The target is a TIR domain-containing protein from Nitrosomonas. The site in question combines a long loop with neighboring helices and strands, and the binder is a nanobody.

Target sequence: MATKLFLSHAHDEAEFALKFADWLEVAFSRSVEVICTSRPSHRIGSGHMVTTGIMKHLRDSKVALSLLTPHGVSNPWLFYEMGAAHALELVFIPCLARGSRFSDLPPQAWEYQGAELYSDADLAKFVRDLAHILKLECPKMIHAKAILGILSSEAV

Starting nanobody: QVQLQESGGGLVQAGGSLRLSCAASGSTSSIYITGWYRQAPGKEREQVAGINDYGSTNYADSVKGRFTISRDNDTVYLQMNSLKPEDTAVYYCAALLGYSSGSGDRAKYWGQGTQVTVSS

Predicted structure:
Amino acid sequence: MATKLFLSHAHDEAEFALKFADWLEVAFSRSVEVICTSRPSHRIGSGHMVTTGIMKHLRDSKVALSLLTPHGVSNPWLFYEMGAAHALELVFIPCLARGSRFSDLPPQAWEYQGAELYSDADLAKFVRDLAHILKLECPKMIHAKAILGILSSEAV
Amino acid sequence: QVQLQESGGGLVQAGGSLRLSCAASGSTSSIYITGWYRQAPGKEREQVAGINDYGSTNYADSVKGRFTISRDNDTVYLQMNSLKPEDTAVYYCAALLGYSSGSGDRAKYWGQGTQVTVSS
């Protein structure tokens, strides 16, 4: 039975998010299942259709990952995800990629241990911390070069 | 366990400078972020600056360009320049431990605070 992880991403970054999700599942020898969920790209004005699927996936997950590129760090859905993870007592991990940095985060997000995914060492630390949180054996080989090109590229 | 001790507070005229220090002791290798917070009389405590274990920094908009956070081993500094009366507050150092500390919950430790008073 695979441990479920929630991964949110910007609507227009699904391909990037799926590659990251697959890399992560392979790193853990598929003992984790990453549930990718698109964040709405528009302002929150209606809530009618947005929340049911997201909340179901969060409830089914052990950890909530938020994939944050430069546009993602300014999206108000970050606060919704943080609040939902807090209420559900999930570990929330901001994952910074494609040029975003800790300095881009709003003050409320400073208190979360995030990951700046820009080097082999960063990825090794992220996977090790995640294995510890999930109470899984830490992978010995994570194939960091397979994903670093995508994680470090600026969006075009 | 982490213990934090602030120092460097005091009275200064507007436009002046102060340097606050936060010395950490105990299980300091588990610290993910060290930050400075402040609380003015009658106001909520607010975040001022933070530095993470990657060395990346963040600042509140109200202090950008005037305050600089830095770290040397287990001591974190806040250099405060161009001080204004609005900066008058008790300044607190806080340390947040990373998940690698062996706890499922993130532990947050506070110093006792140091008073900064900026006179006009």

All structures and outcomes here come from computation, not experiment. Each variant builds on the best design so far, the incumbent. Numbering runs sequentially along each chain and follows no antibody scheme.

## Y32H

In CDR1, Tyr32 rests against target Gln113. Is Y32H affinity-enhancing, affinity-reducing or neutral?

Neutral, by prediction, so tyrosine stays. Histidine keeps the contact and adds a hydrogen bond to Gln113, suggesting that either ring can serve.

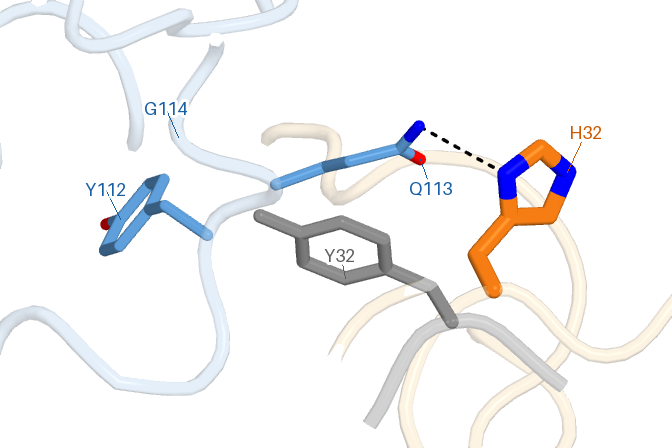
Y32H beside target Tyr112, Gln113 and Gly114, with the old side chain gray, the new one orange and target residues blue. Only one of the repeated predictions is pictured each time, with dashes for its possible hydrogen bonds; the text goes by what most predictions agree on, which may be fewer bonds.

## D53F

Asp53 in CDR2 only grazes target Lys125. Would D53F be worth keeping?

No, predicted binding declines sharply. No reliable pose emerges, so contacts cannot explain the drop, though a bulky ring may suit this spot less than a small acid.

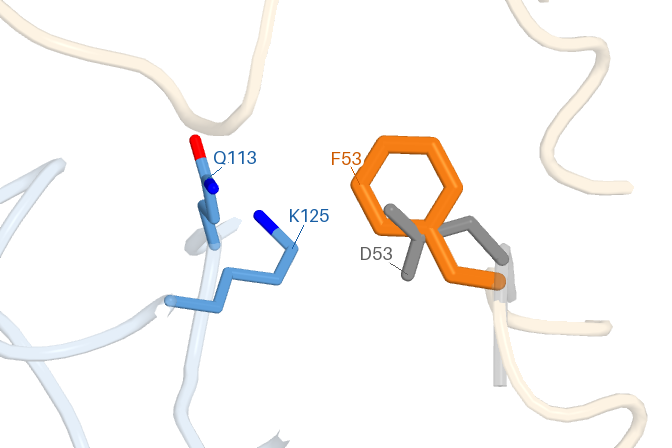
D53F overlaid on the earlier pose, near target Gln113 and Lys125.

## N58T

Asn58 in CDR2 hydrogen-bonds to the target backbone at Phe102 and Leu105 and touches target Phe102, Ser103 and Trp110. Where does N58T land relative to the incumbent?

Far below it in the predictions, with no dependable pose. Threonine branches close to the backbone and may fit poorly here.

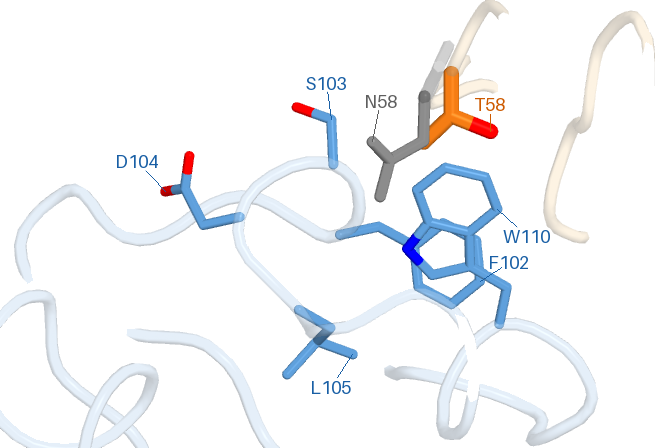
N58T beside target Phe102, Ser103, Leu105 and Trp110.

## Y99S

Tyr99 in CDR3 lies against target Val91, Gln113 and Ile133. In what direction, if any, does Y99S move binding?

Steeply downward, as computed. The nanobody cannot be placed with confidence, probably because serine is too small and polar to cover this largely hydrophobic patch.

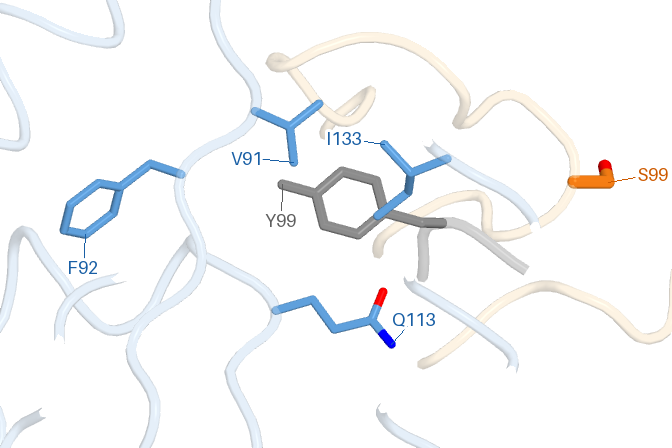
Y99S overlaid on the earlier pose, near target Val91, Phe92, Gln113 and Ile133.

## I33L

Ile33 in CDR1 makes no consistent target contact. Does I33L enhance affinity, reduce it or leave it alone?

It greatly enhances predicted affinity, and this variant becomes the incumbent. Leu33 reaches target Phe102 and Glu111. Binder Tyr32 also gains packing against target Glu111 and Tyr112, and binder Asn52 hydrogen-bonds to target Glu116. Moving the side chain's branch outward plausibly lets the surfaces settle together.

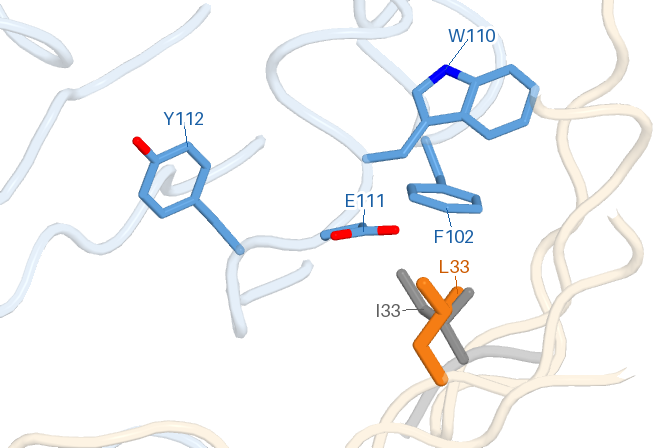
I33L among target Phe102, Trp110, Glu111 and Tyr112.

## N58G and L96I

Binder Asn58 still bonds to the target backbone at Phe102 and Leu105, while Leu96 in CDR3 touches target Glu111. Are N58G and L96I worth adopting together?

Yes, modelled binding improves, and both carry forward. Gly58 only skims the target, and Ile96 keeps the Glu111 contact. Binder Tyr32 and Gln47 gain hydrogen bonds to the target backbone at Gly114 and Pro107, respectively, though Tyr32 leaves Glu111. Binder Leu33 shifts from target Phe102 to Trp110. Glycine may make room for this adjustment, but neither mutation can be credited alone.

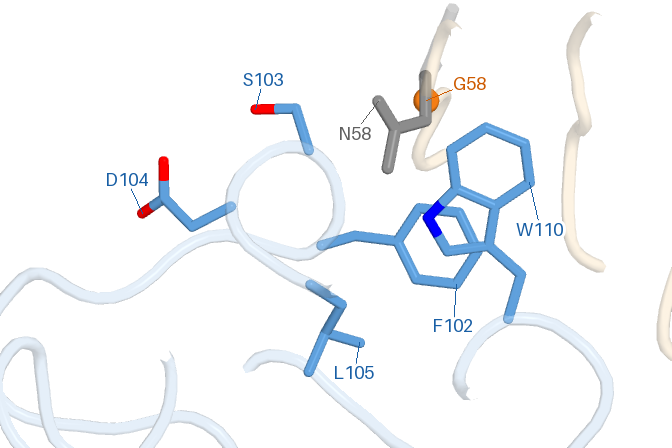
N58G beside target Phe102, Ser103, Leu105 and Trp110.

## G98R

Gly98 in CDR3 hardly reaches target Gln113. Where does G98R stand against the incumbent?

Above it in predicted binding, so it takes over. Arginine lies against Gln113, and binder Tyr32 gains packing with target Gly114. The added contact apparently outweighs placing a positive charge near target Lys125.

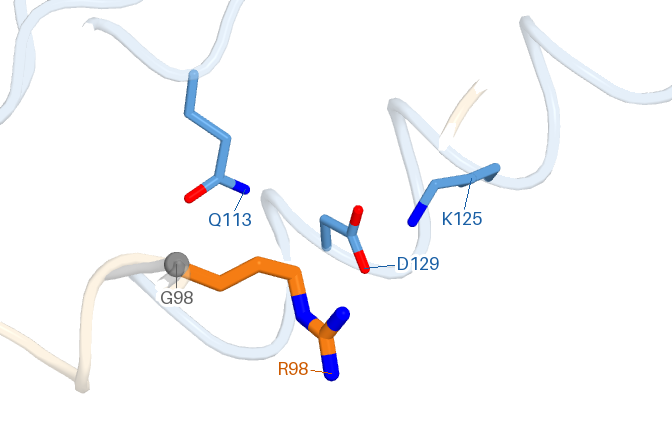
G98R near target Gln113, Lys125 and Asp129.

## R106Y and K108N

In CDR3, Arg106 leans on target Tyr112, and Lys108 forms a salt bridge with target Glu111. Which way do R106Y and K108N together move binding?

Far downward, the calculations say. Tyr106 merely brushes Glu111 and Asn108 has no stable partner, although binder Tyr99 gains a hydrogen bond to target Asp129. The lost salt bridge is a likely cost, but the two effects cannot be separated.

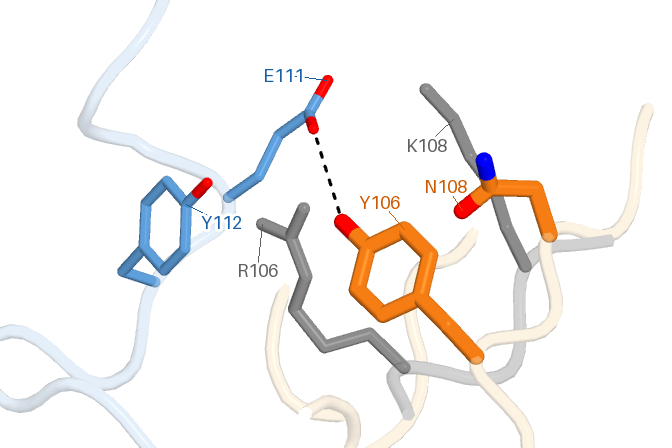
R106Y and K108N beside target Glu111 and Tyr112.

## D53Y

Binder Asp53 now forms a salt bridge with target Lys125, while sitting near the target's similarly charged Asp129. Is D53Y enhancing, reducing or neutral for affinity?

Strongly reducing, by prediction. Tyrosine still touches Lys125 but cannot pair with its charge, and a new salt bridge from binder Arg98 to target Asp129 does not compensate. Both aromatic replacements fare badly, suggesting a preference for a small acid.

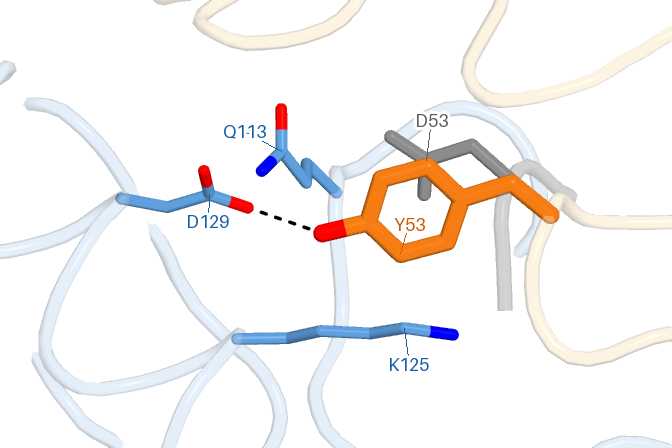
D53Y near target Gln113, Lys125 and Asp129.

## N52L

Asn52 in CDR2 now has only glancing contact with target Phe102 and Gly114. Would N52L be worth keeping?

No, computed binding declines. Leucine settles against Phe102, but binder Tyr32 loses its hydrogen bond to target Tyr112, and binder Asp53 loses packing with target Lys125. The hydrophobic contact seems to come at its neighbors' expense.

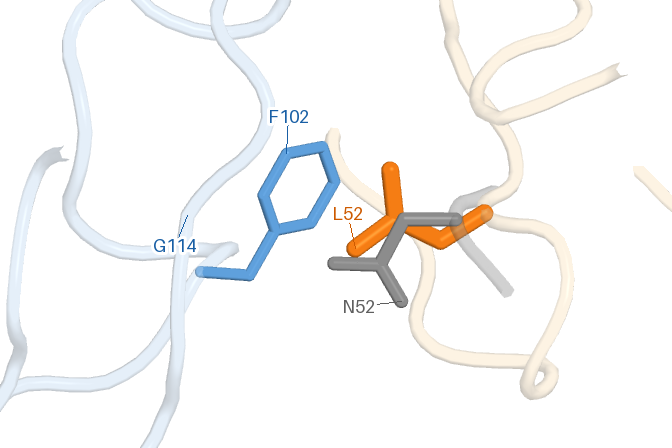
N52L beside target Phe102 and Gly114.

## S103W

The binder's Ser103, in CDR3, just brushes target Val91. Where does S103W land relative to the incumbent?

Below it, as modelled. Tryptophan reaches target His86 and Tyr112, but binder Tyr32, Gln47 and Asp53 each lose a contact. Accommodating the large ring may shift the nanobody.

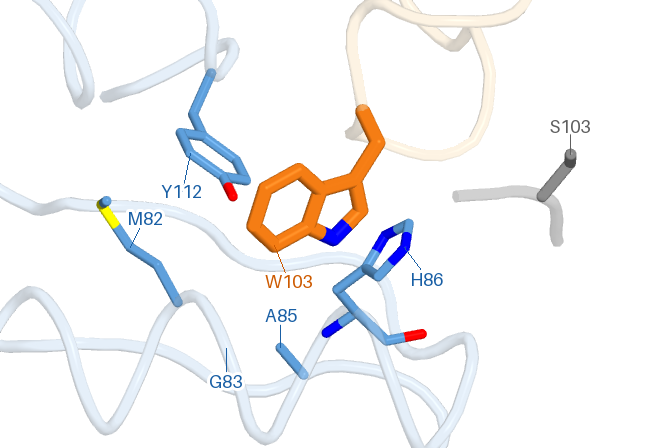
S103W with the old binder overlaid on the new pose, near target His86 and Tyr112.

## Y32R and S101T

Binder Tyr32 lies along target Tyr112 through Gly114, hydrogen-bonding to the backbone at both ends. Ser101 in CDR3 touches target Lys135. In what direction do Y32R and S101T take binding?

Sharply downward, by prediction. Arg32 still touches target Gln113 but brings positive charge near target Lys125. Thr101 has no lasting contact, and binder Gln47 loses its bonds to target Pro107 and Gln108. Losing the ring may matter, though either mutation could be responsible.

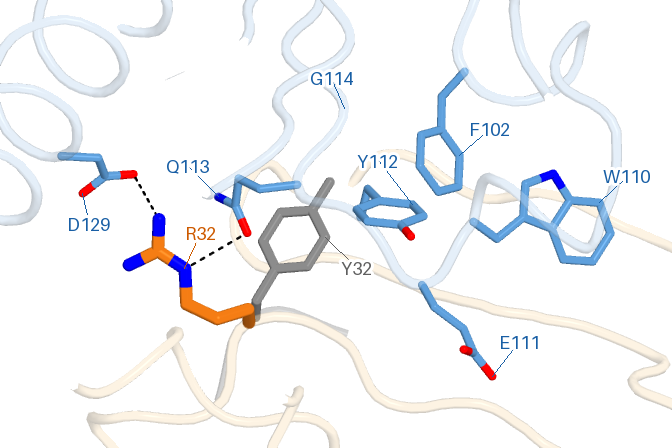
Y32R beside target Trp110 through Gly114.

## R98N

Binder Arg98 rests on target Gln113, close to target Lys125. Does R98N enhance affinity, reduce it or neither?

Neither: predicted affinity is about the same, and arginine stays. Asparagine both touches and hydrogen-bonds to Gln113, so reaching that residue probably matters more than carrying a charge.

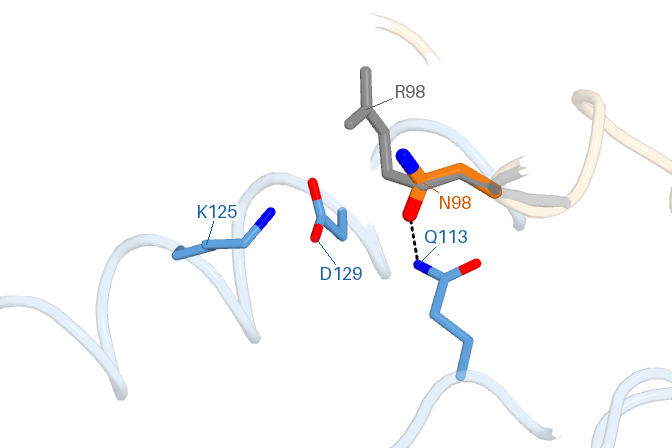
R98N near target Gln113, Lys125 and Asp129.

## Y59F

Tyr59 in CDR2 makes marginal contact with target Trp110. Is Y59F worth adopting?

Not especially; computed binding barely changes, and the incumbent stands. Phenylalanine is just as peripheral, so the hydroxyl appears to contribute little.

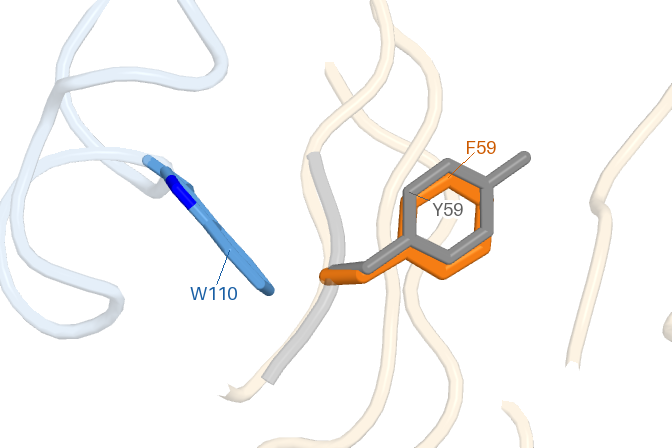
Y59F beside target Trp110.

## Y99L

Binder Tyr99 now contacts target Val91, Phe92, Gln113 and Ile133, with hydrogen bonds to the Phe92 backbone and, through its own backbone, to Gln113. Where does Y99L land against the incumbent?

Far below it in predicted binding. Leucine holds no consistent contact, and binder Tyr32 loses part of its grip. Hydrophobicity alone seems insufficient: like serine, leucine lacks tyrosine's reach and flat ring.

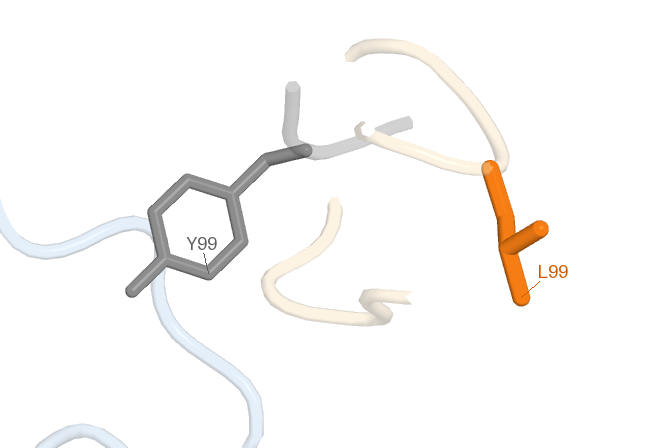
Y99L with the old binder overlaid on the new pose and no target residue close enough to draw.

## Y32G

Binder Tyr32 spans target Tyr112 through Gly114, making two hydrogen bonds to their backbone. Which way, if any, does Y32G move binding?

Downward, as computed. Glycine scarcely meets target Gln113, and binder Arg98 and Tyr99 lose packing with target Gln113 and Phe92, respectively. Since histidine is tolerated in the starting design, a ring here may help support the surrounding contacts.

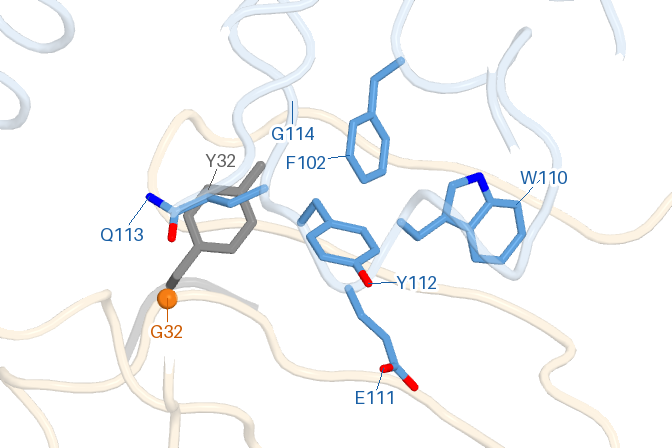
Y32G beside target Phe102 and Trp110 through Gly114.

## What the target wants

The best design carries I33L, N58G, L96I and G98R. It is predicted to bind far better than the starting nanobody, with a confidently modelled interface.

Final sequence: QVQLQESGGGLVQAGGSLRLSCAASGSTSSIYLTGWYRQAPGKEREQVAGINDYGSTGYADSVKGRFTISRDNDTVYLQMNSLKPEDTAVYYCAAILRYSSGSGDRAKYWGQGTQVTVSS

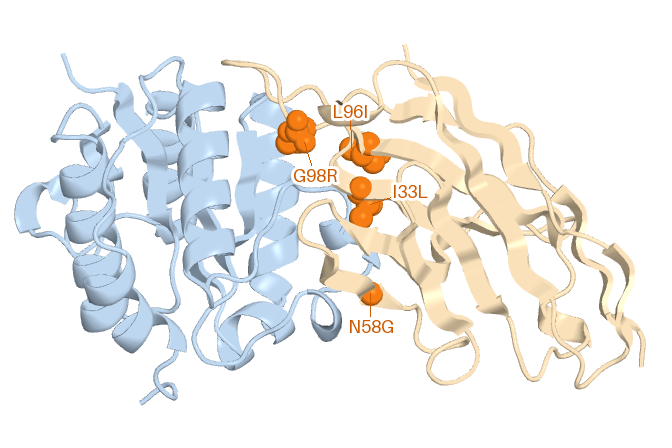
The final complex, with the target pale blue, the binder pale orange and side chains that differ from the start as orange spheres.

The predictions favor a binder that covers the target's Glu111 to Gly114 loop and the hydrophobic patch around Val91 and Ile133. On the nanobody, that means tyrosine at 99, a ring at 32, leucine at 33 and a side chain at 98 that reaches target Gln113, charged or not. Gly58 and Ile96 are favored as a pair. The predictions also favor keeping binder Asp53 opposite target Lys125, and binder Arg106 and Lys108, tested only together, against target Tyr112 and Glu111.

They disfavor aromatics at binder position 53, threonine at 58, serine or leucine at 99 and glycine at 32. They also caution against adding hydrophobic bulk at lightly engaged positions 52 and 103, where new contacts come with the loss of established ones.